Swapping residues in a minibinder against a Polyporaceae GSKIP domain-containing protein

Target, possibly one domain of the full protein: MSSPAYQQSEPSSFTREELERALIENSYGISSFELMSSSPLKATARVVLLEGEPIIISLTSRGPSEPPVDPDLDSETVFETLEQLLQTVSPQYESAKRNALLAKLEALASDST

Starting binder, 81 residues: SFPFLEGLSPEVAEIIRAMLLIVFVAKNPELYAKLTKKEKKDIIEILKESVKALKKLSDSEETRYYIKIFEKSIDELEAKL

Co-folded model of the target and the binder:
Amino acid sequence: MSSPAYQQSEPSSFTREELERALIENSYGISSFELMSSSPLKATARVVLLEGEPIIISLTSRGPSEPPVDPDLDSETVFETLEQLLQTVSPQYESAKRNALLAKLEALASDST
Amino acid sequence: SFPFLEGLSPEVAEIIRAMLLIVFVAKNPELYAKLTKKEKKDIIEILKESVKALKKLSDSEETRYYIKIFEKSIDELEAKL
């Protein structure tokens, strides 16, 4: 369950909740995440990939992105979805997604007998 | 247990086994209702990719039979979304 309705009505809570929801929906394809800073326009999380590598993911109205290591030298790639970002940076993501879904289906089929 | 799969290569049999699991869950209203909308879309994608894989791996009467069944299942599931 995301933040309760009392959440102090901070302007950044909508963007933070959206990022959290997206990460939860993709939890089968990552090791862990921790929400970090947020502002009205940008939410940020530290995400540990299945490969063990920690990365920073930011979410704005333009979409999720991985901030560049040096913004003066590197450009930022913005993806349409968190799924697309994870597919790009995590070689294990697609097989983990497929395996988690098939495992859920197997469990459902077993309980129906 | 699917003894009819024993005559197929392990790769083909594994694909068909996964597809049969998907169809079994999708055709059971109680089980299908437990899937999220995203999961309902994802199983259709898996079926489509699996049909493409079967067509590349084998051109036998047995695999063509399964392909036709699964293509019909894909159409039915897309209509339910």

The site is mostly a helical stretch of the target from E94 to S112, where L101, L102, L105, L108 and A109 lie among the charged K97, R98, K104 and E106. Target E25, N26, Y28, E83 and Q87 complete it. Every structure and binding outcome here is computed, and none is measured. Each trial applies swaps to the best binder so far, the incumbent.

Trial 1. L21Y/F24W/L31R/K38E touches three binder helices. On helix 1, L21 meets target L105 and E106, and F24 meets A109. L31 on helix 2 rests against target L108 and S112, while K38 on helix 3 grazes target Y28, E83 and K97. Predicted affinity is severely compromised. W24 keeps its contact and R31 hydrogen bonds to target S112 and the L108 backbone, but Y21 only skims the surface and E38 finds no steady partner. Looser packing at 21 or the charge reversal at 38 could be responsible.

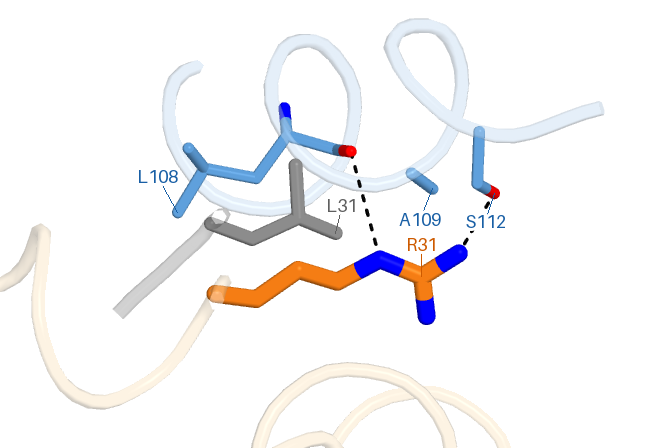
L31R beside target L108, A109 and S112, with the old side chain gray, the new one orange and target residues blue. The close-ups each come from a single predicted structure, whose polar contacts are dashed; the text follows the consensus of the predictions, so the two can differ.

Trial 2. E39Q neutralizes a helix 3 glutamate that touches target L101 and forms a salt bridge with K104. Modelled with the target, the variant seems a much weaker binder. It has no reliable placement. Glutamine is nearly the same size as glutamate, so the missing charge is the likely cause.

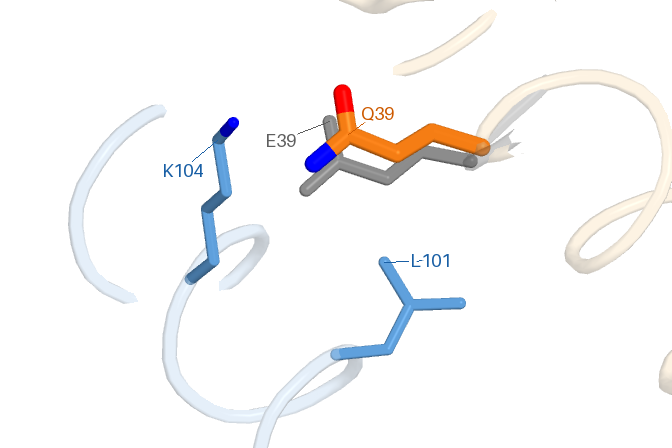
E39Q overlaid on the incumbent's pose, with target L101 and K104.

Trial 3. L21D/L31M/K38E/I46K revisits binder L21, L31 and K38 and also replaces I46, which sits on helix 3 against target R98 and L101. With these in place, predicted binding is far weaker than the incumbent's. No dependable complex emerges. Putting charges at 21 and 46, next to target leucines, is plausibly costly, though no swap is isolated.

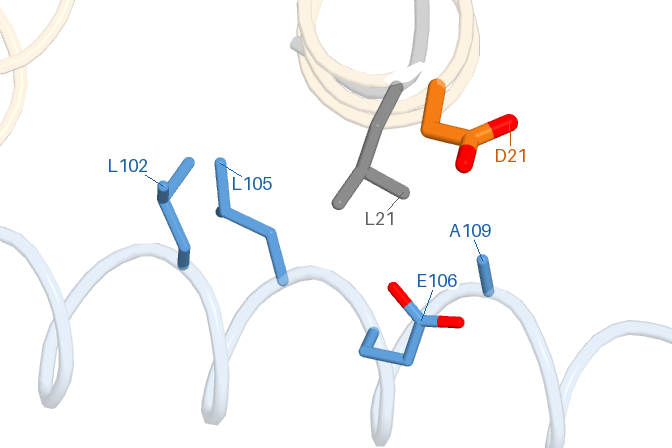
L21D overlaid on the incumbent's pose, with target L102, L105, E106 and A109.

Trial 4. I46V trims one carbon from the side chain facing target R98 and L101. Predicted affinity is essentially unaltered, so the starting design stays. Valine reaches both partners more lightly, suggesting that the extra carbon contributes little.

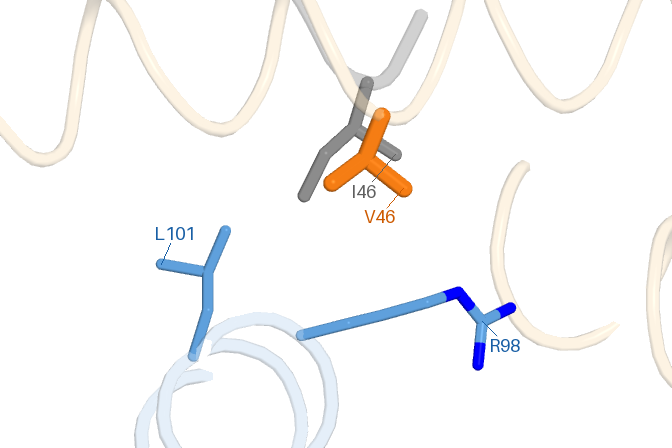
I46V beside target R98 and L101.

Trial 5. A18S/L31M/I43M/I46V combines swaps at 31 and 46 with changes to A18, on helix 1 against target L102, and I43, on helix 3 against target L101. The modelled variant seems a stronger binder and becomes the incumbent. S18 adds a hydrogen bond to target R98, M31 lies against L108, and M43 and V46 both meet L101. Binder loop residue L35 gains target K104 and L108, and binder K38 gains target E25. The benefit may come from this broader fit, but no single swap can take the credit.

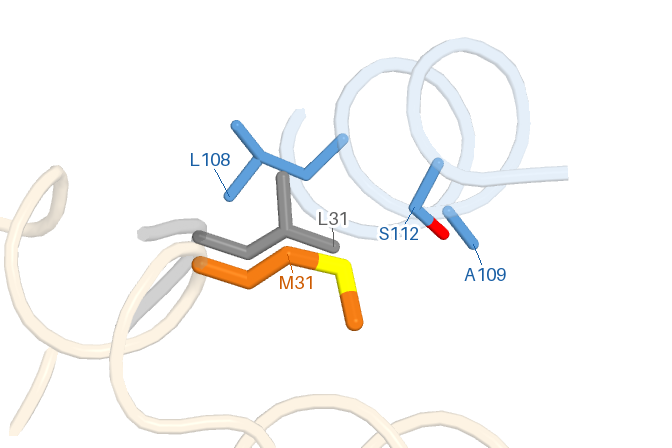
L31M beside target L108, A109 and S112.

Trial 6. E14F/R17L/F24Y/M43Q replaces E14, a helix 1 residue without a steady partner, and R17, which forms a salt bridge with target E106. Binder F24 and M43 touch target A109 and L101, respectively. With these swaps, computed binding is about the same, and the incumbent stays. The salt bridge disappears and Y24 only brushes A109, while Q43 still meets L101. Unless the swaps offset one another, that bridge looks dispensable.

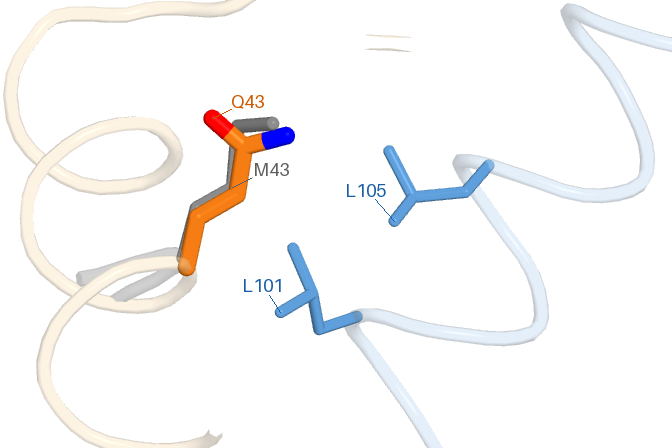
M43Q beside target L101 and L105.

Trial 7. S18G removes the side chain that hydrogen bonds to target R98 and touches L102. Predicted affinity is improved, and the swap is kept. Glycine makes little contact itself, but target R98 now hydrogen bonds to the backbone of binder E14, and binder E49 meets target E94. Binder F24 loses target A109, and binder E45 loses a salt bridge with target K97. Removing the side chain may let helix 1 settle more favorably against R98.

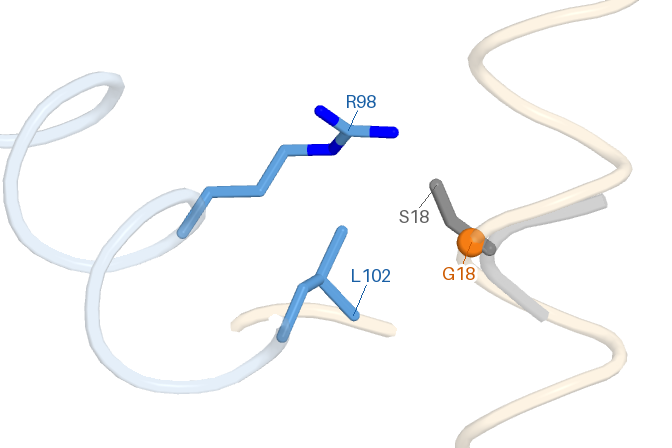
S18G beside target R98 and L102.

Trial 8. E45D shortens a helix 3 acid that now only grazes target K97. In the modelled complex it seems a stronger binder, and it becomes the incumbent. D45 forms a salt bridge with K97, and binder V46 also gains contact with that lysine. The shorter side chain probably holds its charge in a better position.

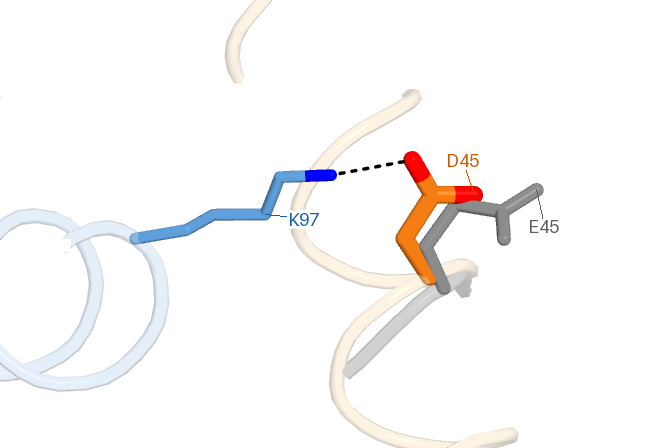
E45D beside target K97.

Trial 9. L21S/K38R/M43V/E49K shrinks binder L21, against target L105 and E106, and M43, against L101. Binder K38 by now touches target E25, hydrogen bonds to Y28 and pairs with E83, while binder E49 hydrogen bonds to target Q87 beside the like-charged E94. With these swaps, predicted binding falls far below the incumbent's. R38 forms salt bridges with target E25 and E83, and K49 with E94. However, S21 loses the leucine's packing, and hydrogen bonds from binder E14 to target R98 and binder D42 to target Y28 vanish. The new charge pairs apparently cannot make up for such losses.

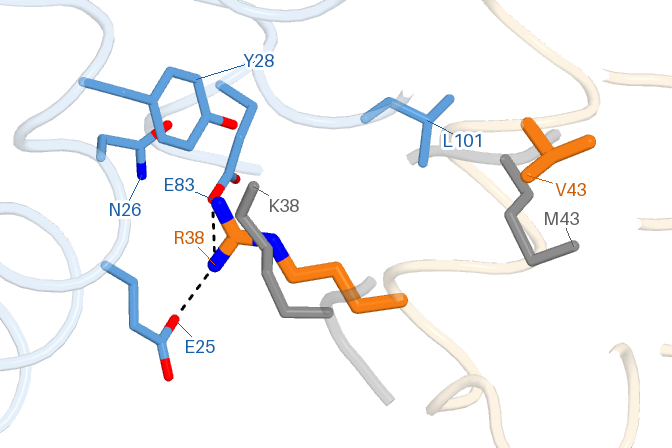
K38R and M43V with target E25, N26, Y28, E83 and L101.

Trial 10. E39A removes the acid paired with target K104. Predicted affinity is badly compromised. The binder cannot be placed with confidence, as with E39Q, which again points to a need for the salt bridge.

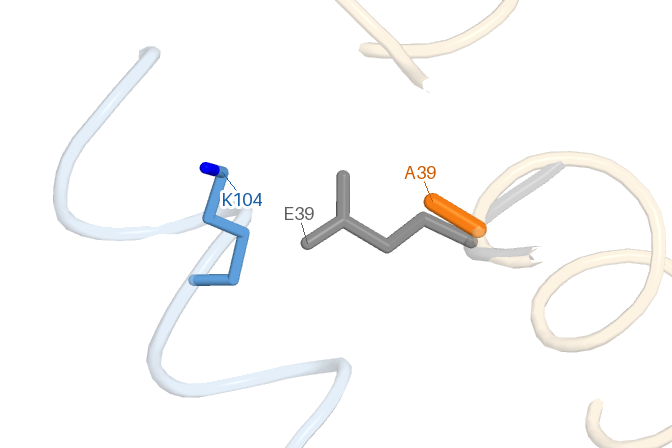
E39A overlaid on the incumbent's pose, with target K104.

Trial 11. M31L restores the original leucine where methionine touches target L108. The modelled variant seems no different as a binder, so M31 stays. Leucine makes the same contact, which suggests that L31M is not the main source of the gain in trial 5.

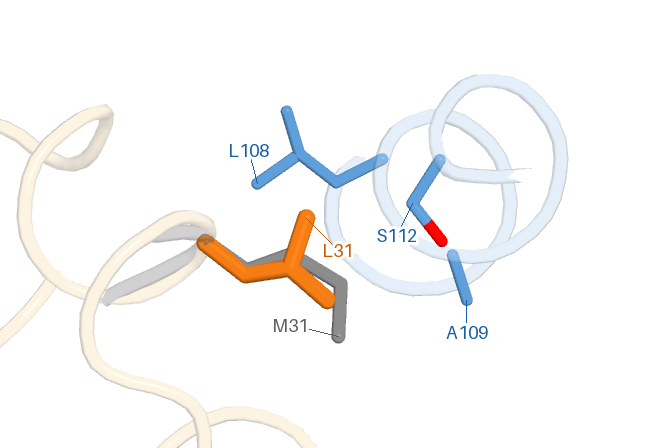
M31L beside target L108, A109 and S112.

Trial 12. L21Q/M31W/K38A/E49L alters the residues covering target L105 and L108, along with the polar partners of target Y28, E83 and Q87. With all four in place, binding is expected to be far weaker than the incumbent's. There is no trustworthy pose to explain why, though losing both a hydrophobic contact and polar pairings is a reasonable guess.

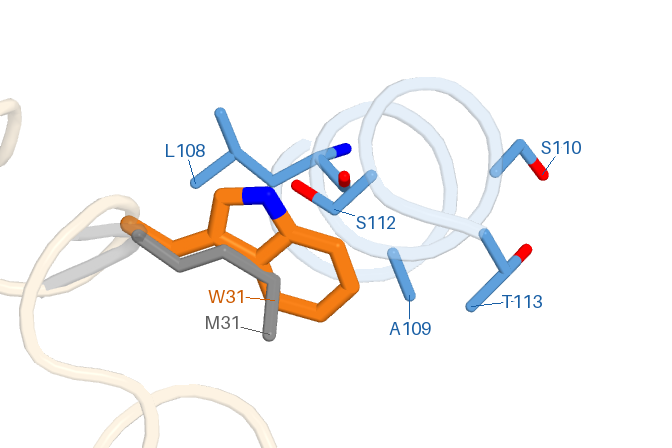
M31W overlaid on the incumbent's pose, with target L108, A109, S110, S112 and T113.

Trial 13. D45N turns the acid paired with target K97 into a similarly sized amide. Predicted affinity is compromised. N45 still hydrogen bonds to K97 but cannot form a salt bridge, so the charge itself appears to help.

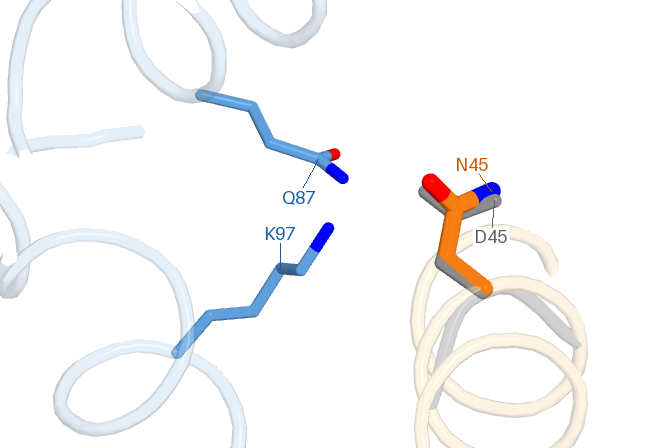
D45N beside target Q87 and K97.

Trial 14. M31Q puts a polar side chain where methionine meets target L108. Modelled in complex, it seems to bind about equally well, and the incumbent stays. Q31 instead touches and hydrogen bonds to target S112, probably trading one modest interaction for another.

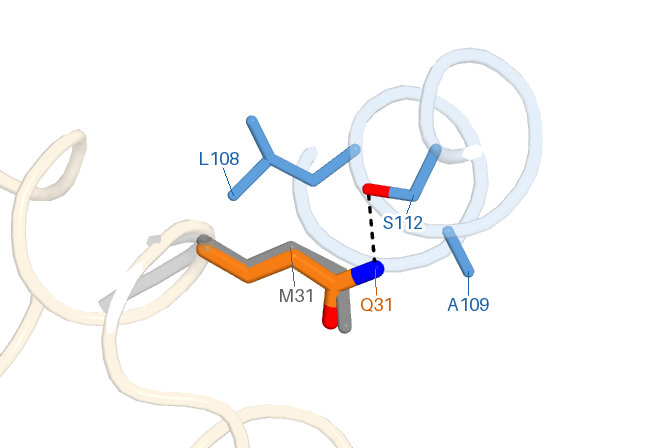
M31Q beside target L108, A109 and S112.

Trial 15. M43F replaces the flexible side chain against target L101 with an aromatic ring. With it in place, predicted binding is far weaker than the incumbent's. F43 reaches target L105 as well as L101, but binder I22, L35 and K38 lose their packing with target L101, L105 and E83, respectively. The rigid ring likely crowds the interface and displaces these contacts.

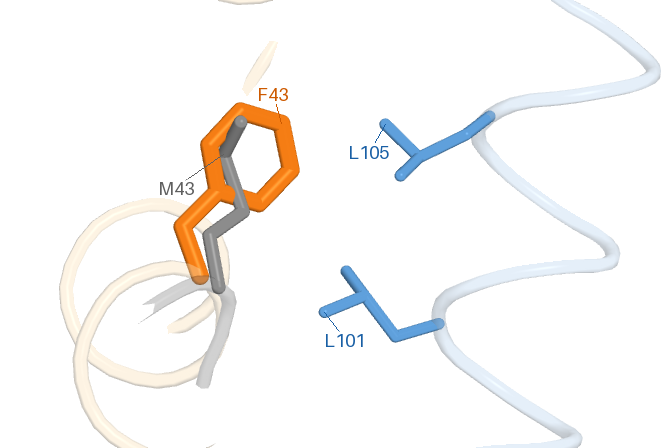
M43F beside target L101 and L105.

Trial 16. V25I/L35I/K38A/D45E changes V25, on helix 1 against target L105, and loop residue L35, which spans target K104, L105 and L108. It also alters the salt bridge partners of target E83 and K97. Computed affinity drops sharply. I25 adds target A109, but I35 keeps only L108, A38 has no steady contact, and E45 sits near the like-charged target E94 instead of pairing with K97. Several of these changes may contribute.

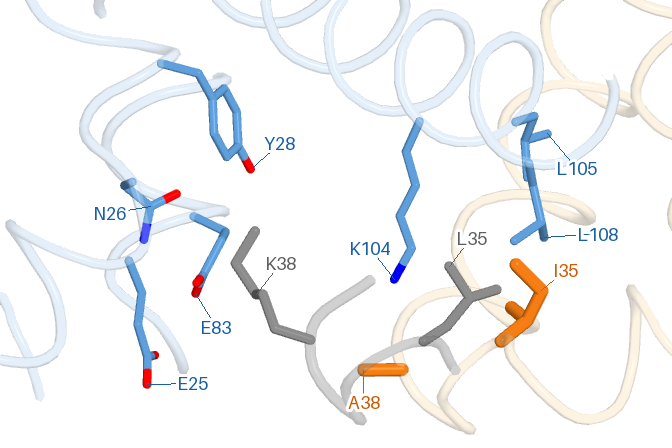
L35I and K38A with target E25, N26, Y28, E83, K104, L105 and L108.

Trial 17. E39D shortens the acid paired with target K104. The modelled variant seems much the same as a binder, so E39 stays. D39 preserves the salt bridge, although binder L35 loses contact with K104. Taken with E39Q and E39A, this suggests that charge matters more than length here.

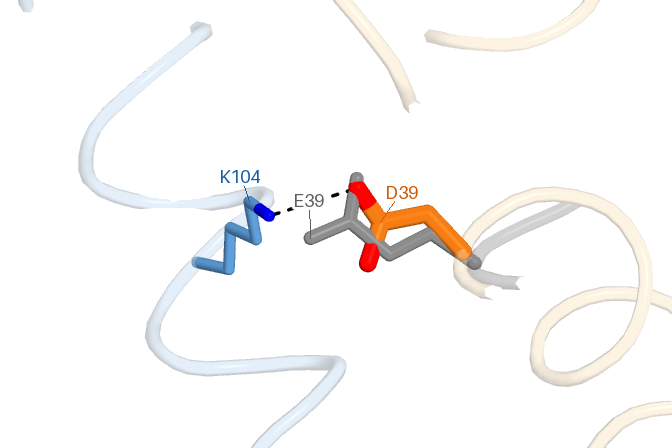
E39D beside target K104.

The best design overall is the one from trial 8, which carries A18G/L31M/I43M/E45D/I46V. It has a confidently modelled interface and is predicted to bind far better than the start.

Final binder: SFPFLEGLSPEVAEIIRGMLLIVFVAKNPEMYAKLTKKEKKDMIDVLKESVKALKKLSDSEETRYYIKIFEKSIDELEAKL

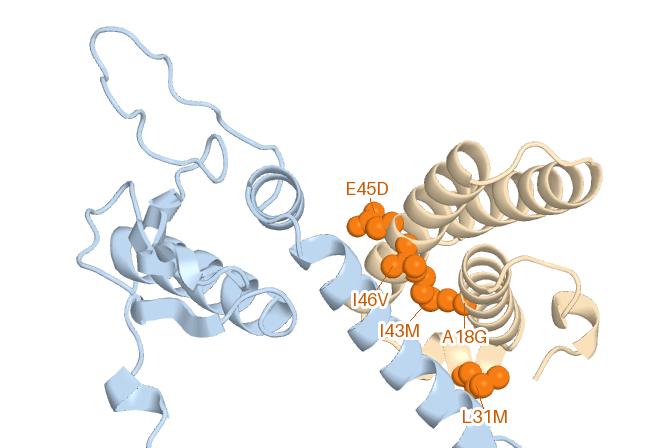
The final complex, with the target pale blue, the binder pale orange and side chains that differ from the start as orange spheres.

For this target, the predictions favor a nonaromatic hydrophobic face, with binder L21, I22, V25, L35, M43 and V46 covering target L101, L102, L105 and L108. Beside it they favor two acids: glutamate or aspartate at 39 for target K104, and aspartate at 45 for target K97. Glycine is preferred to serine at 18, while 31 accepts methionine, leucine or glutamine.

The predictions argue against neutralizing either acid or putting phenylalanine at 43. Binder L21, and K38 with its links to target Y28 and E83, also look worth keeping. Every variant that replaces them is predicted to bind far more weakly, although neither is ever swapped alone.